# Designing a nanobody against signal peptidase I

The target is signal peptidase I from Chloroflexota.

Target sequence: MLHIRRVKNRSMEPTLTNNVLILTKTFRFPYRGQIVTFRNPINFAETIIKRVIAIKRDQLKISEGSIYLNGESLKEPYIEGLPKTMDIEEEFDWNLENDFVIVLSDNRLSGNLDSRILGPIKCAHILEELVIKLWPIKFRNP

Starting nanobody, numbered sequentially rather than by an antibody scheme: EVQLVESGGGLVQAGGSLRLSCVASGIISSQYASAWYRQPPGNERDWVATINQRSTLYADSVKGRFTVSRDNAKNTLYLQMNSLEPEDTATYYCWDNYEEIWGQGTLVTVSS

Computed backbone of the complex, before any changes:
């Protein structure tokens, strides 16, 4: 099922700016790099949108502001060339079990509500996945 | 079924300290997050601090004043609150990521 959603925060900047319209579909399976929505565990009326960085059987290490997926430096073209916002003092080393993912905000400020604060996210709580950014749609403008 | 029970709340003067405890009835896994949240009177529940493996993270409003820690042998999460301000008045809840459960909360009141 497809949905049109409006993004209401800045945590996925620059990928998704505040008030951007997006097309989503019902979540099926996790894959690395996928942008997903899940219900905010601290406010069930709210939906959180984040990027899946690691899936089952992955080892994800964050150290000195760098991310290593299965021992290799993670290539992140969606934030390439942008100012680094991740706090160098944050340290994580996850070895994922089945049915969990690690999610991060593309805006890596430490206050954003992602797996650094929430821990691994159960796949069962993921609602939708991003299909495409809808606005602005250049070919539809007069 | 795992349950979380907070304790240590109470009335304290501004500038004072309190230590909150959250005892789990089951095993807390070091691979998953444990966290403190707070709900000020008439407001939404706000994130305070997280311990995630050996990393600790803090909301800007409490950084340098609060310290989160975990004693895995006792299945207990702690929040040491120093230099308390009236704006810290709230019900404090612990949260466990793996079980996705909340404690019942403990009230902290900071008088001016």
């Amino acid at each position: 099922m497809l949905h049109i959603r409006r993004v209401k925060n800045r945590s996925m900047e620059p990928t998704l700016t505040n008030n951007v319209l997006i097309l989503t579909k019902t979540f099926r399976f996790p894959y690395r790099g996928q942008i997903v929505t899940f219900r905010n565990p601290i406010n069930f009326a709210e939906t959180i949108i984040k990027r899946v960085i690691a899936i089952k059987r992955d080892q994800l290490k964050i150290s000195e502001g760098s991310i290593y997926l299965n021992g290799e430096s993670l290539k992140e073209p969606y934030i390439e060339g942008l100012p680094k916002t991740m706090d160098i003092e944050e340290e994580f080393d996850w070895n994922l079990e089945n049915d969990f993912v690690i999610v991060l905000s593309d805006n890596r400020l430490s206050g954003n509500l992602d797996s650094r604060i929430l821990g691994p996210i159960k796949c069962a709580h993921i609602l939708e996945e991003l299909v495409i950014k809808l606005w602005p749609i250049k070919f539809r403008n007069p | 079924e795992v349950q979380l029970v907070e304790s240590g709340g109470g009335l304290v003067q501004a500038g004072g300290s309190l230590r909150l405890s959250c005892v789990a009835s089951g095993i807390i896994s070091s691979q998953y997050a444990s966290a403190w949240y707070r709900q000020p009177p008439g407001n939404e529940r706000d994130w305070v601090a997280t311990i995630n493996q050996r990393s600790t993270l803090y909301a800007d409003s409490v950084k340098g004043r609060f310290t989160v820690s975990r004693d895995n042998a006792k299945n207990t999460l702690y929040l040491q609150m120093n230099s308390l301000e009236p704006e810290d008045t709230a019900t404090y809840y612990c949260w466990d990521n793996y079980e996705e459960i909340w404690g019942q909360g403990t009230l902290v009141t900071v008088s001016s």

All structures and binding effects here are model predictions, and experiments might show something different.

Design 1. E100D, in the binder's CDR3, is predicted to strengthen binding. Like glutamate, the shorter aspartate packs against the target's Lys122 and hydrogen-bonds to His125, though it no longer packs on the histidine. The binder shifts: its Tyr37, Trp47 and Thr50 give up contacts with target Ile42 and Ile117, while its Gln31 engages the target strand at Asp93 and Trp94. The shorter reach may encourage this new seating. The variant becomes the parent sequence, on which further substitutions are made.

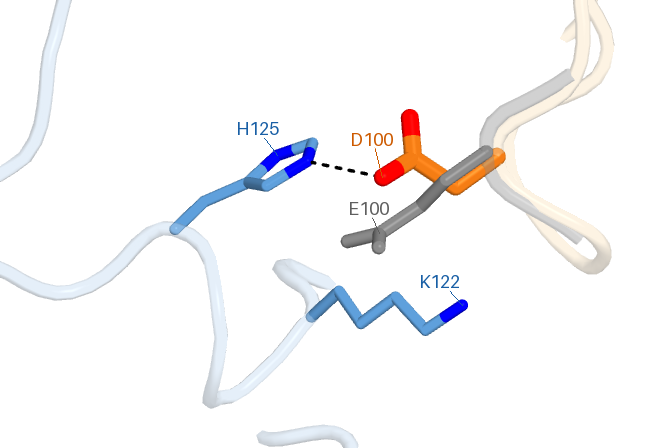
E100D beside target Lys122 and His125, with the old binder laid onto the new pose, the old side chain gray, the new one orange and target residues blue. Only one of the repeated predictions is pictured each time, with dashes for its possible hydrogen bonds; the discussion ignores those that don't recur across predictions.

Design 2. With A33S in CDR1, the binder is predicted to bind more weakly. Alanine only grazes target Leu118 and Gly119, whereas serine hydrogen-bonds to the Leu118 backbone. Binder Arg54 also gains a backbone partner, but binder Gln31, Tyr32 and Asn52 lose their bonds to target Asp93, Glu97 and Ser115, respectively. The new hydroxyl seems to be satisfied at the expense of its neighbors. Ala33 stays.

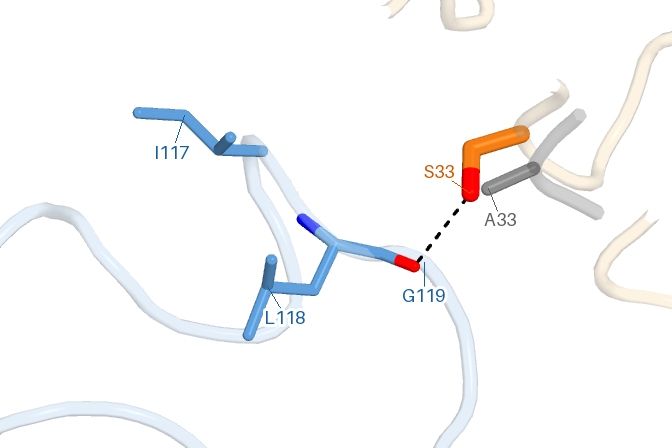
A33S with target Ile117, Leu118 and Gly119.

Design 3. Y32K/T50Y/N52T/W95Q is strongly disfavored by the calculation. No reliable pose emerges, so only the old contacts can guide us. In the parent sequence, Tyr32 rests on target Phe100 and Pro120, and Asn52 in CDR2 bonds to the backbone of the helix at Ser115 and Arg116. Binder Thr50 and Trp95 make only glancing contact. Losing the ring or the amide could be costly, but the effects cannot be separated, and the set is discarded.

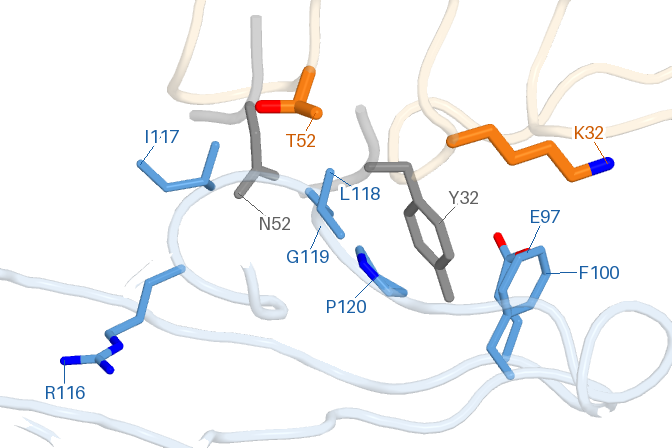
N52T and Y32K near target Glu97, Phe100, Arg116, Ile117 and Pro120.

Design 4. For S29N, predicted affinity is higher. Ser29 in CDR1 has no stable contact with the target, and asparagine merely brushes target Glu97. So faint a contact does not explain the gain. Asn29 joins Asp100 in the parent sequence.

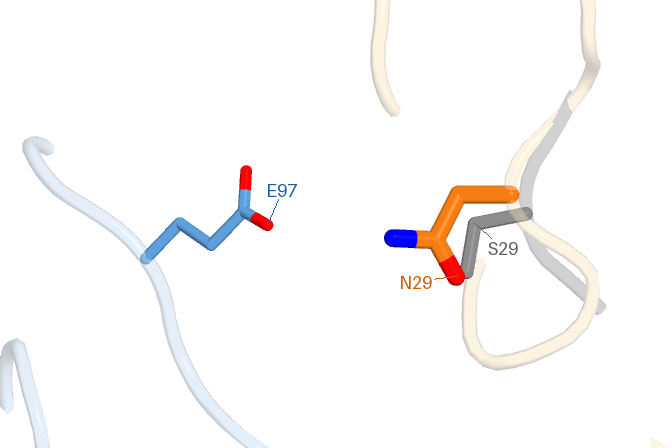
S29N and target Glu97.

Design 5. With S55L/Y98I/E99Q/D100Q, the modelled interface deteriorates sharply. The variant cannot be placed with confidence. Binder Ser55 and Glu99 are marginal in the parent sequence, but Tyr98 packs on and hydrogen-bonds to target Glu97, and Asp100 now shows a salt bridge to target Lys122. Isoleucine lacks the hydroxyl and glutamine lacks the charge, so either change might contribute. None of these substitutions is kept.

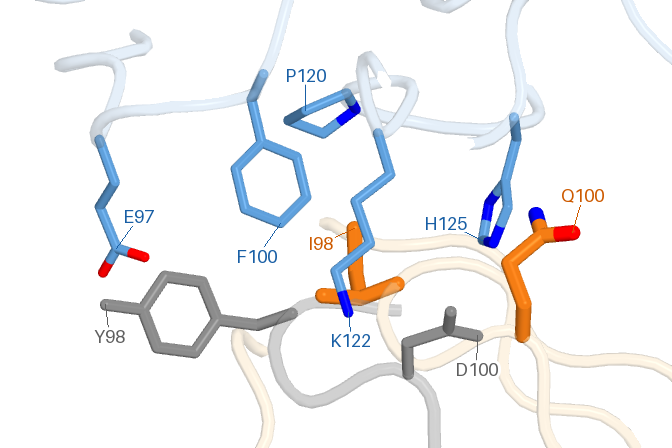
Y98I and D100Q near target Glu97, Phe100, Lys122 and His125.

Design 6. S30E is predicted to weaken binding. Neither side chain at this CDR1 position holds a steady contact with the target. Elsewhere, binder Asn52 trades the backbone of target Ser115 for that of Ile117, and binder Arg54 settles on Phe92. These changes offer no clear cause, although added negative charge might be unwelcome near the target's acidic Asp93 and Glu97. Ser30 is retained.

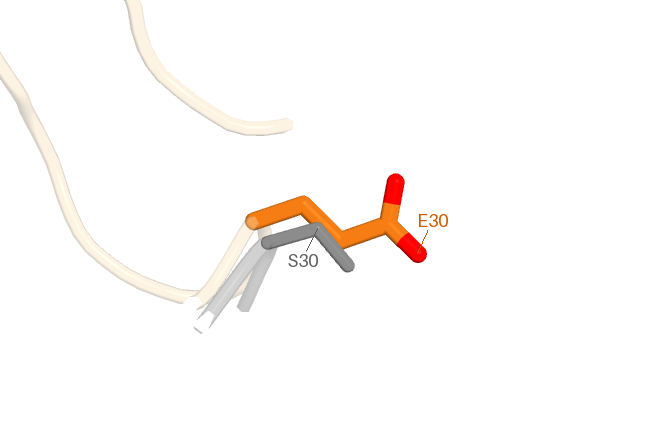
S30E, with no target residue close enough to be drawn.

Design 7. The Q31H/N52I/N97W/D100N variant is predicted to bind far more weakly. It adopts a different pose. Binder His31 abandons the target strand that glutamine held, and Ile52 packs on target Ile117 and Leu118 without the backbone hydrogen bonds of asparagine. In CDR3, Trp97 lies against target Phe38, Arg39, Pro41 and His125, while Asn100 moves to Arg39. The new packing apparently cannot replace the lost polar network, though no single substitution can be blamed. The parent sequence stands.

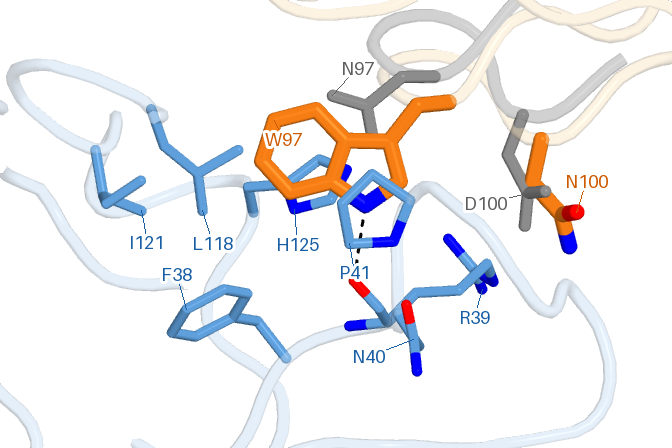
N97W and D100N with target Phe38, Arg39, Pro41 and His125, the old binder laid onto the new pose.

Design 8. Y32I/N52H/S55T/N97Q gives a much lower predicted affinity. The pose is too uncertain to read. The set removes the binder's Tyr32 ring and reshapes Asn52 and Asn97, which bond to the target backbone at Ser115 and Arg116 and at Pro120, respectively. Histidine and glutamine can also form hydrogen bonds, but their greater size may fit poorly. The cause remains unresolved, and the set is dropped.

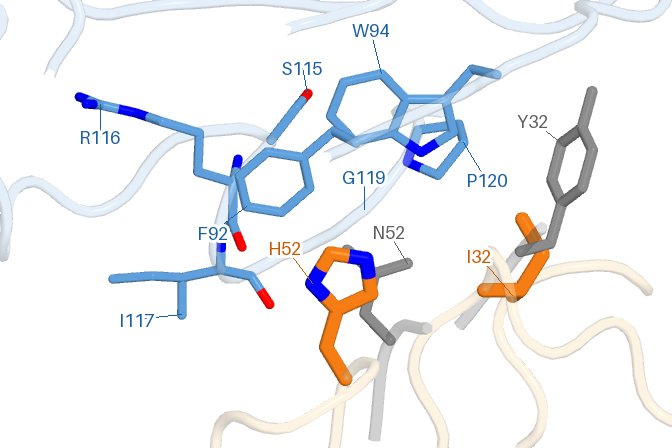
N52H and Y32I near target Trp94, Ser115, Arg116, Ile117 and Pro120.

Design 9. Y32K alone is predicted to weaken binding greatly. Lysine still touches target Pro120, but loses tyrosine's packing on Phe100 and its hydrogen bond to the Glu97 backbone. Binder Gln31 and Tyr98 also lose bonds to the target. Despite the nearby glutamate, no salt bridge appears, suggesting that a broad aromatic face suits this spot better than a flexible charged chain. Tyr32 stays.

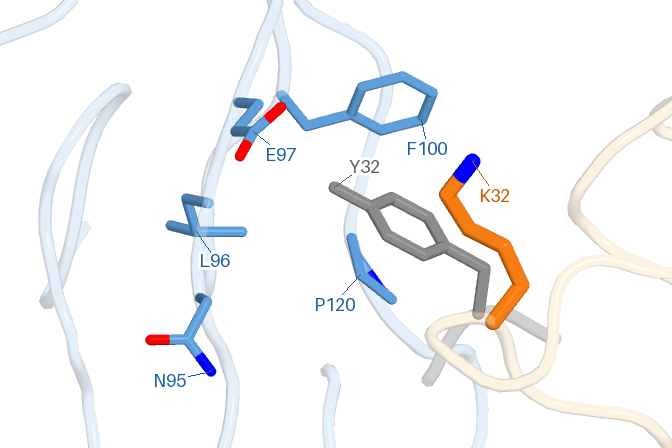
Y32K with target Glu97, Phe100 and Pro120.

Design 10. The calculation strongly disfavors Q31L. In the parent sequence, this CDR1 glutamine hydrogen-bonds to the backbone of target Asp93 and Asn95, while packing on Trp94 and bonding to it through its own backbone. The leucine variant has no dependable pose. Leucine is similar in size but has no amide, which points to side-chain hydrogen bonding as what this strand requires. Gln31 is kept.

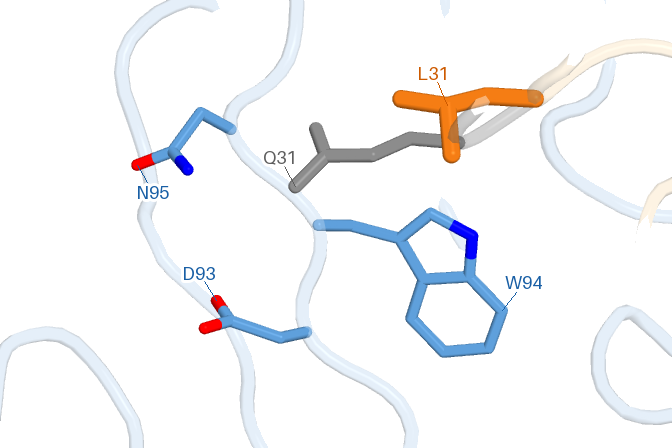
Q31L beside target Asp93, Trp94 and Asn95.

Design 11. D100Q is predicted to make the binder bind much more weakly. Glutamine keeps a hydrogen bond to target His125 and packs on it, but loses Lys122 and the salt bridge. The pose shifts, restoring framework contacts with target Ile42 and Ile117 while binder Gln31 lets go of Asp93 and Trp94. This resembles the starting arrangement with the equally long glutamate, so length may matter as well as charge. Asp100 remains.

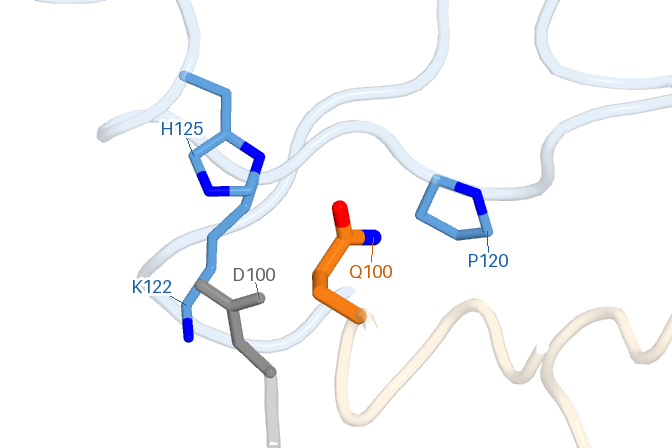
D100Q with target Pro120, Lys122 and His125.

Design 12. After Y32D, the modelled interface deteriorates severely. No trustworthy pose is found. Aspartate is too small to cover target Phe100 and Pro120 as tyrosine does, and would bring a negative charge near Glu97. Since both charges fare badly here, loss of the ring is a plausible common cause. The substitution is rejected.

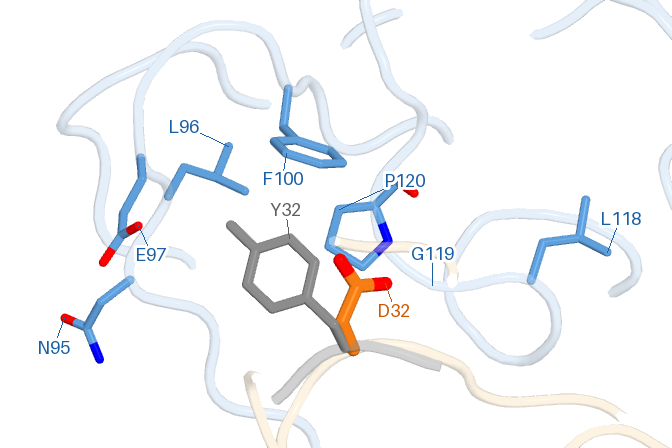
Y32D near target Glu97, Phe100 and Pro120, with the variant laid onto the earlier design's pose.

Design 13. Predicted affinity is far lower with N97I. Binder Asn97 hydrogen-bonds to the backbone of target Pro120, whereas isoleucine packs on Phe100. Although CDR2 picks up contacts, binder Gln31 loses its hold on target Asp93 and Trp94. The branched side chain may be unsettling the neighboring CDR1. The parent sequence keeps Asn97.

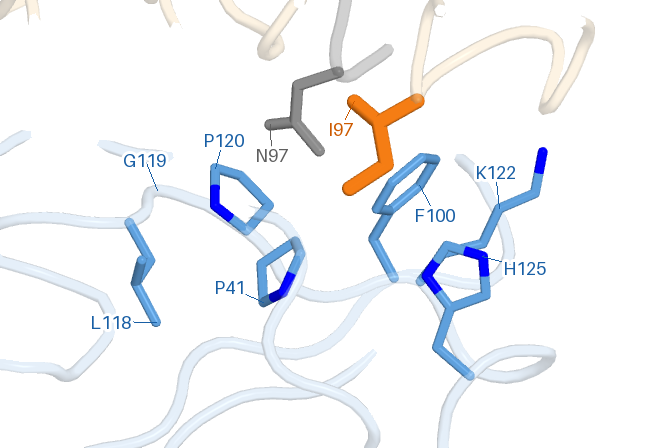
N97I among target Phe100, Leu118, Gly119 and Pro120.

Design 14. I28L/R54G/S55R/E99Y is predicted to bind more tightly. In CDR2, Gly54 gives up arginine's packing on target Glu91, while Arg55 packs on Phe92, which serine only skimmed. Binder Gln31 adds packing on target Asp93. Position 28 stays clear of the target, and position 99 still just grazes Lys122. Arginine's long side chain suits an aromatic surface and may help, but no substitution is tested separately. All four enter the parent sequence.

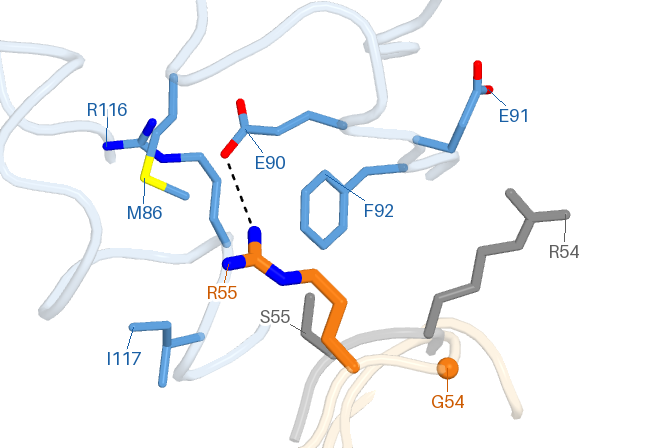
S55R and R54G near target Glu90, Glu91, Phe92 and Arg116.

Design 15. N97G leaves predicted affinity essentially unchanged. Glycine loses the hydrogen bond to target Pro120 and makes only faint contact with Phe100. That bond therefore seems dispensable, and isoleucine's penalty more likely reflects its shape. With no clear gain, the parent sequence is left as it is.

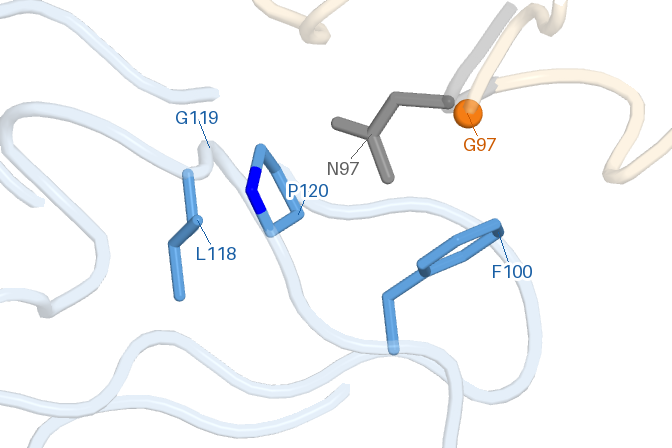
N97G with target Phe100, Leu118, Gly119 and Pro120.

Design 16. Y32A/T50D/R55N/N97D is heavily disfavored by the calculation. No convincing pose results. The binder loses the side chains that pack on target Phe100, Pro120 and Phe92, and gains acids at positions that lay beside Ile117 and Pro120. Removing Tyr32 fits the earlier losses, but the other substitutions may contribute too. The set is not carried forward.

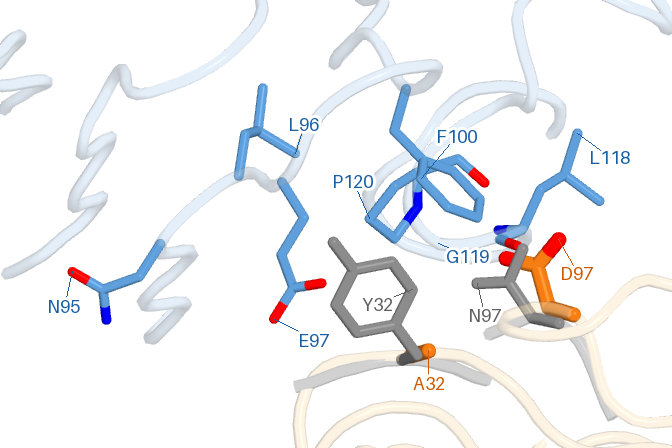
N97D and Y32A near target Glu97, Phe100, Leu118 and Pro120, with the variant laid onto the earlier design's pose.

Design 17. N97W is predicted to weaken binding substantially. Tryptophan replaces the bond to target Pro120 with packing on Pro41 and Ile121. Other packing appears, but binder Gln31 loses target Asp93 and binder Asn52 loses its bond to Arg116. Taken with isoleucine and glycine, this suggests that bulk at position 97 disturbs contacts in the other loops. Asn97 stays.

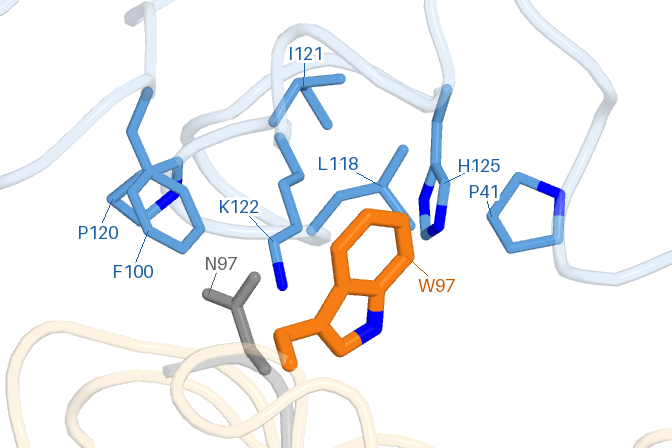
N97W with target Pro41, Pro120 and Ile121.

Design 18. With D100L, predicted affinity is lower. Leucine packs on target Lys122 and His125 but forms neither the salt bridge nor the hydrogen bond, and binder Tyr37 loses contact with target Phe44. The penalty is milder than that of glutamine on an earlier parent sequence, so charge alone probably does not explain this position. Asp100 is retained.

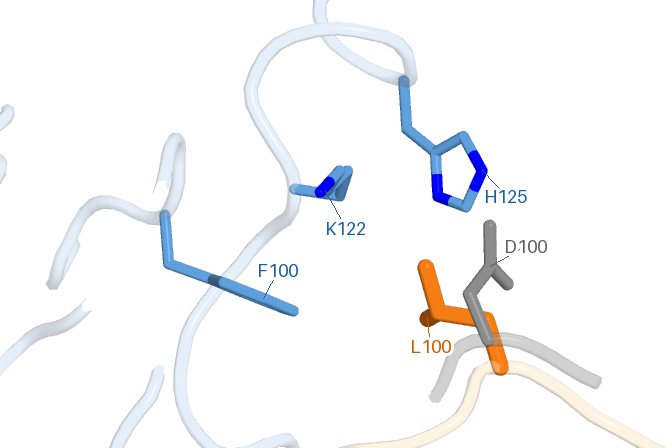
D100L with target Phe100, Lys122 and His125.

The best overall is design 14, which carries I28L/S29N/R54G/S55R/E99Y/E100D. It has a confidently modelled interface and is predicted to bind far more tightly than the starting nanobody.

Final sequence: EVQLVESGGGLVQAGGSLRLSCVASGILNSQYASAWYRQPPGNERDWVATINQGRTLYADSVKGRFTVSRDNAKNTLYLQMNSLEPEDTATYYCWDNYYDIWGQGTLVTVSS

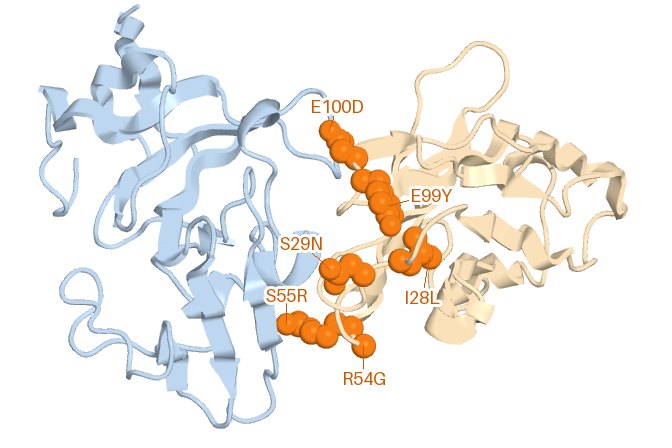
The final complex, with the target pale blue, the binder pale orange and side chains that differ from the start shown as orange spheres.

For this target, the predictions favor a binder with glutamine at position 31 to bond to the Asp93–Asn95 strand, and tyrosine at 32 to cover Phe100 and Pro120. At binder position 100 they favor a short acid facing Lys122 and His125, with aspartate preferred to glutamate, glutamine or leucine. Binder position 97 appears to need a compact residue, and asparagine and glycine serve about equally.

Other features have weaker support because they are never varied alone: binder Asn52 against the helix backbone at Ser115 and Arg116, Tyr98 against Glu97, and Arg55 on Phe92. Binder Gln53, Leu57 and the framework aromatics also touch the target but are untested.

The predictions argue against leucine at binder position 31, lysine or aspartate at 32, bulky hydrophobic residues at 97, serine at 33 and glutamate at 30. Above all, they tend to disfavor new contacts that come at the cost of Gln31's hold on the target strand.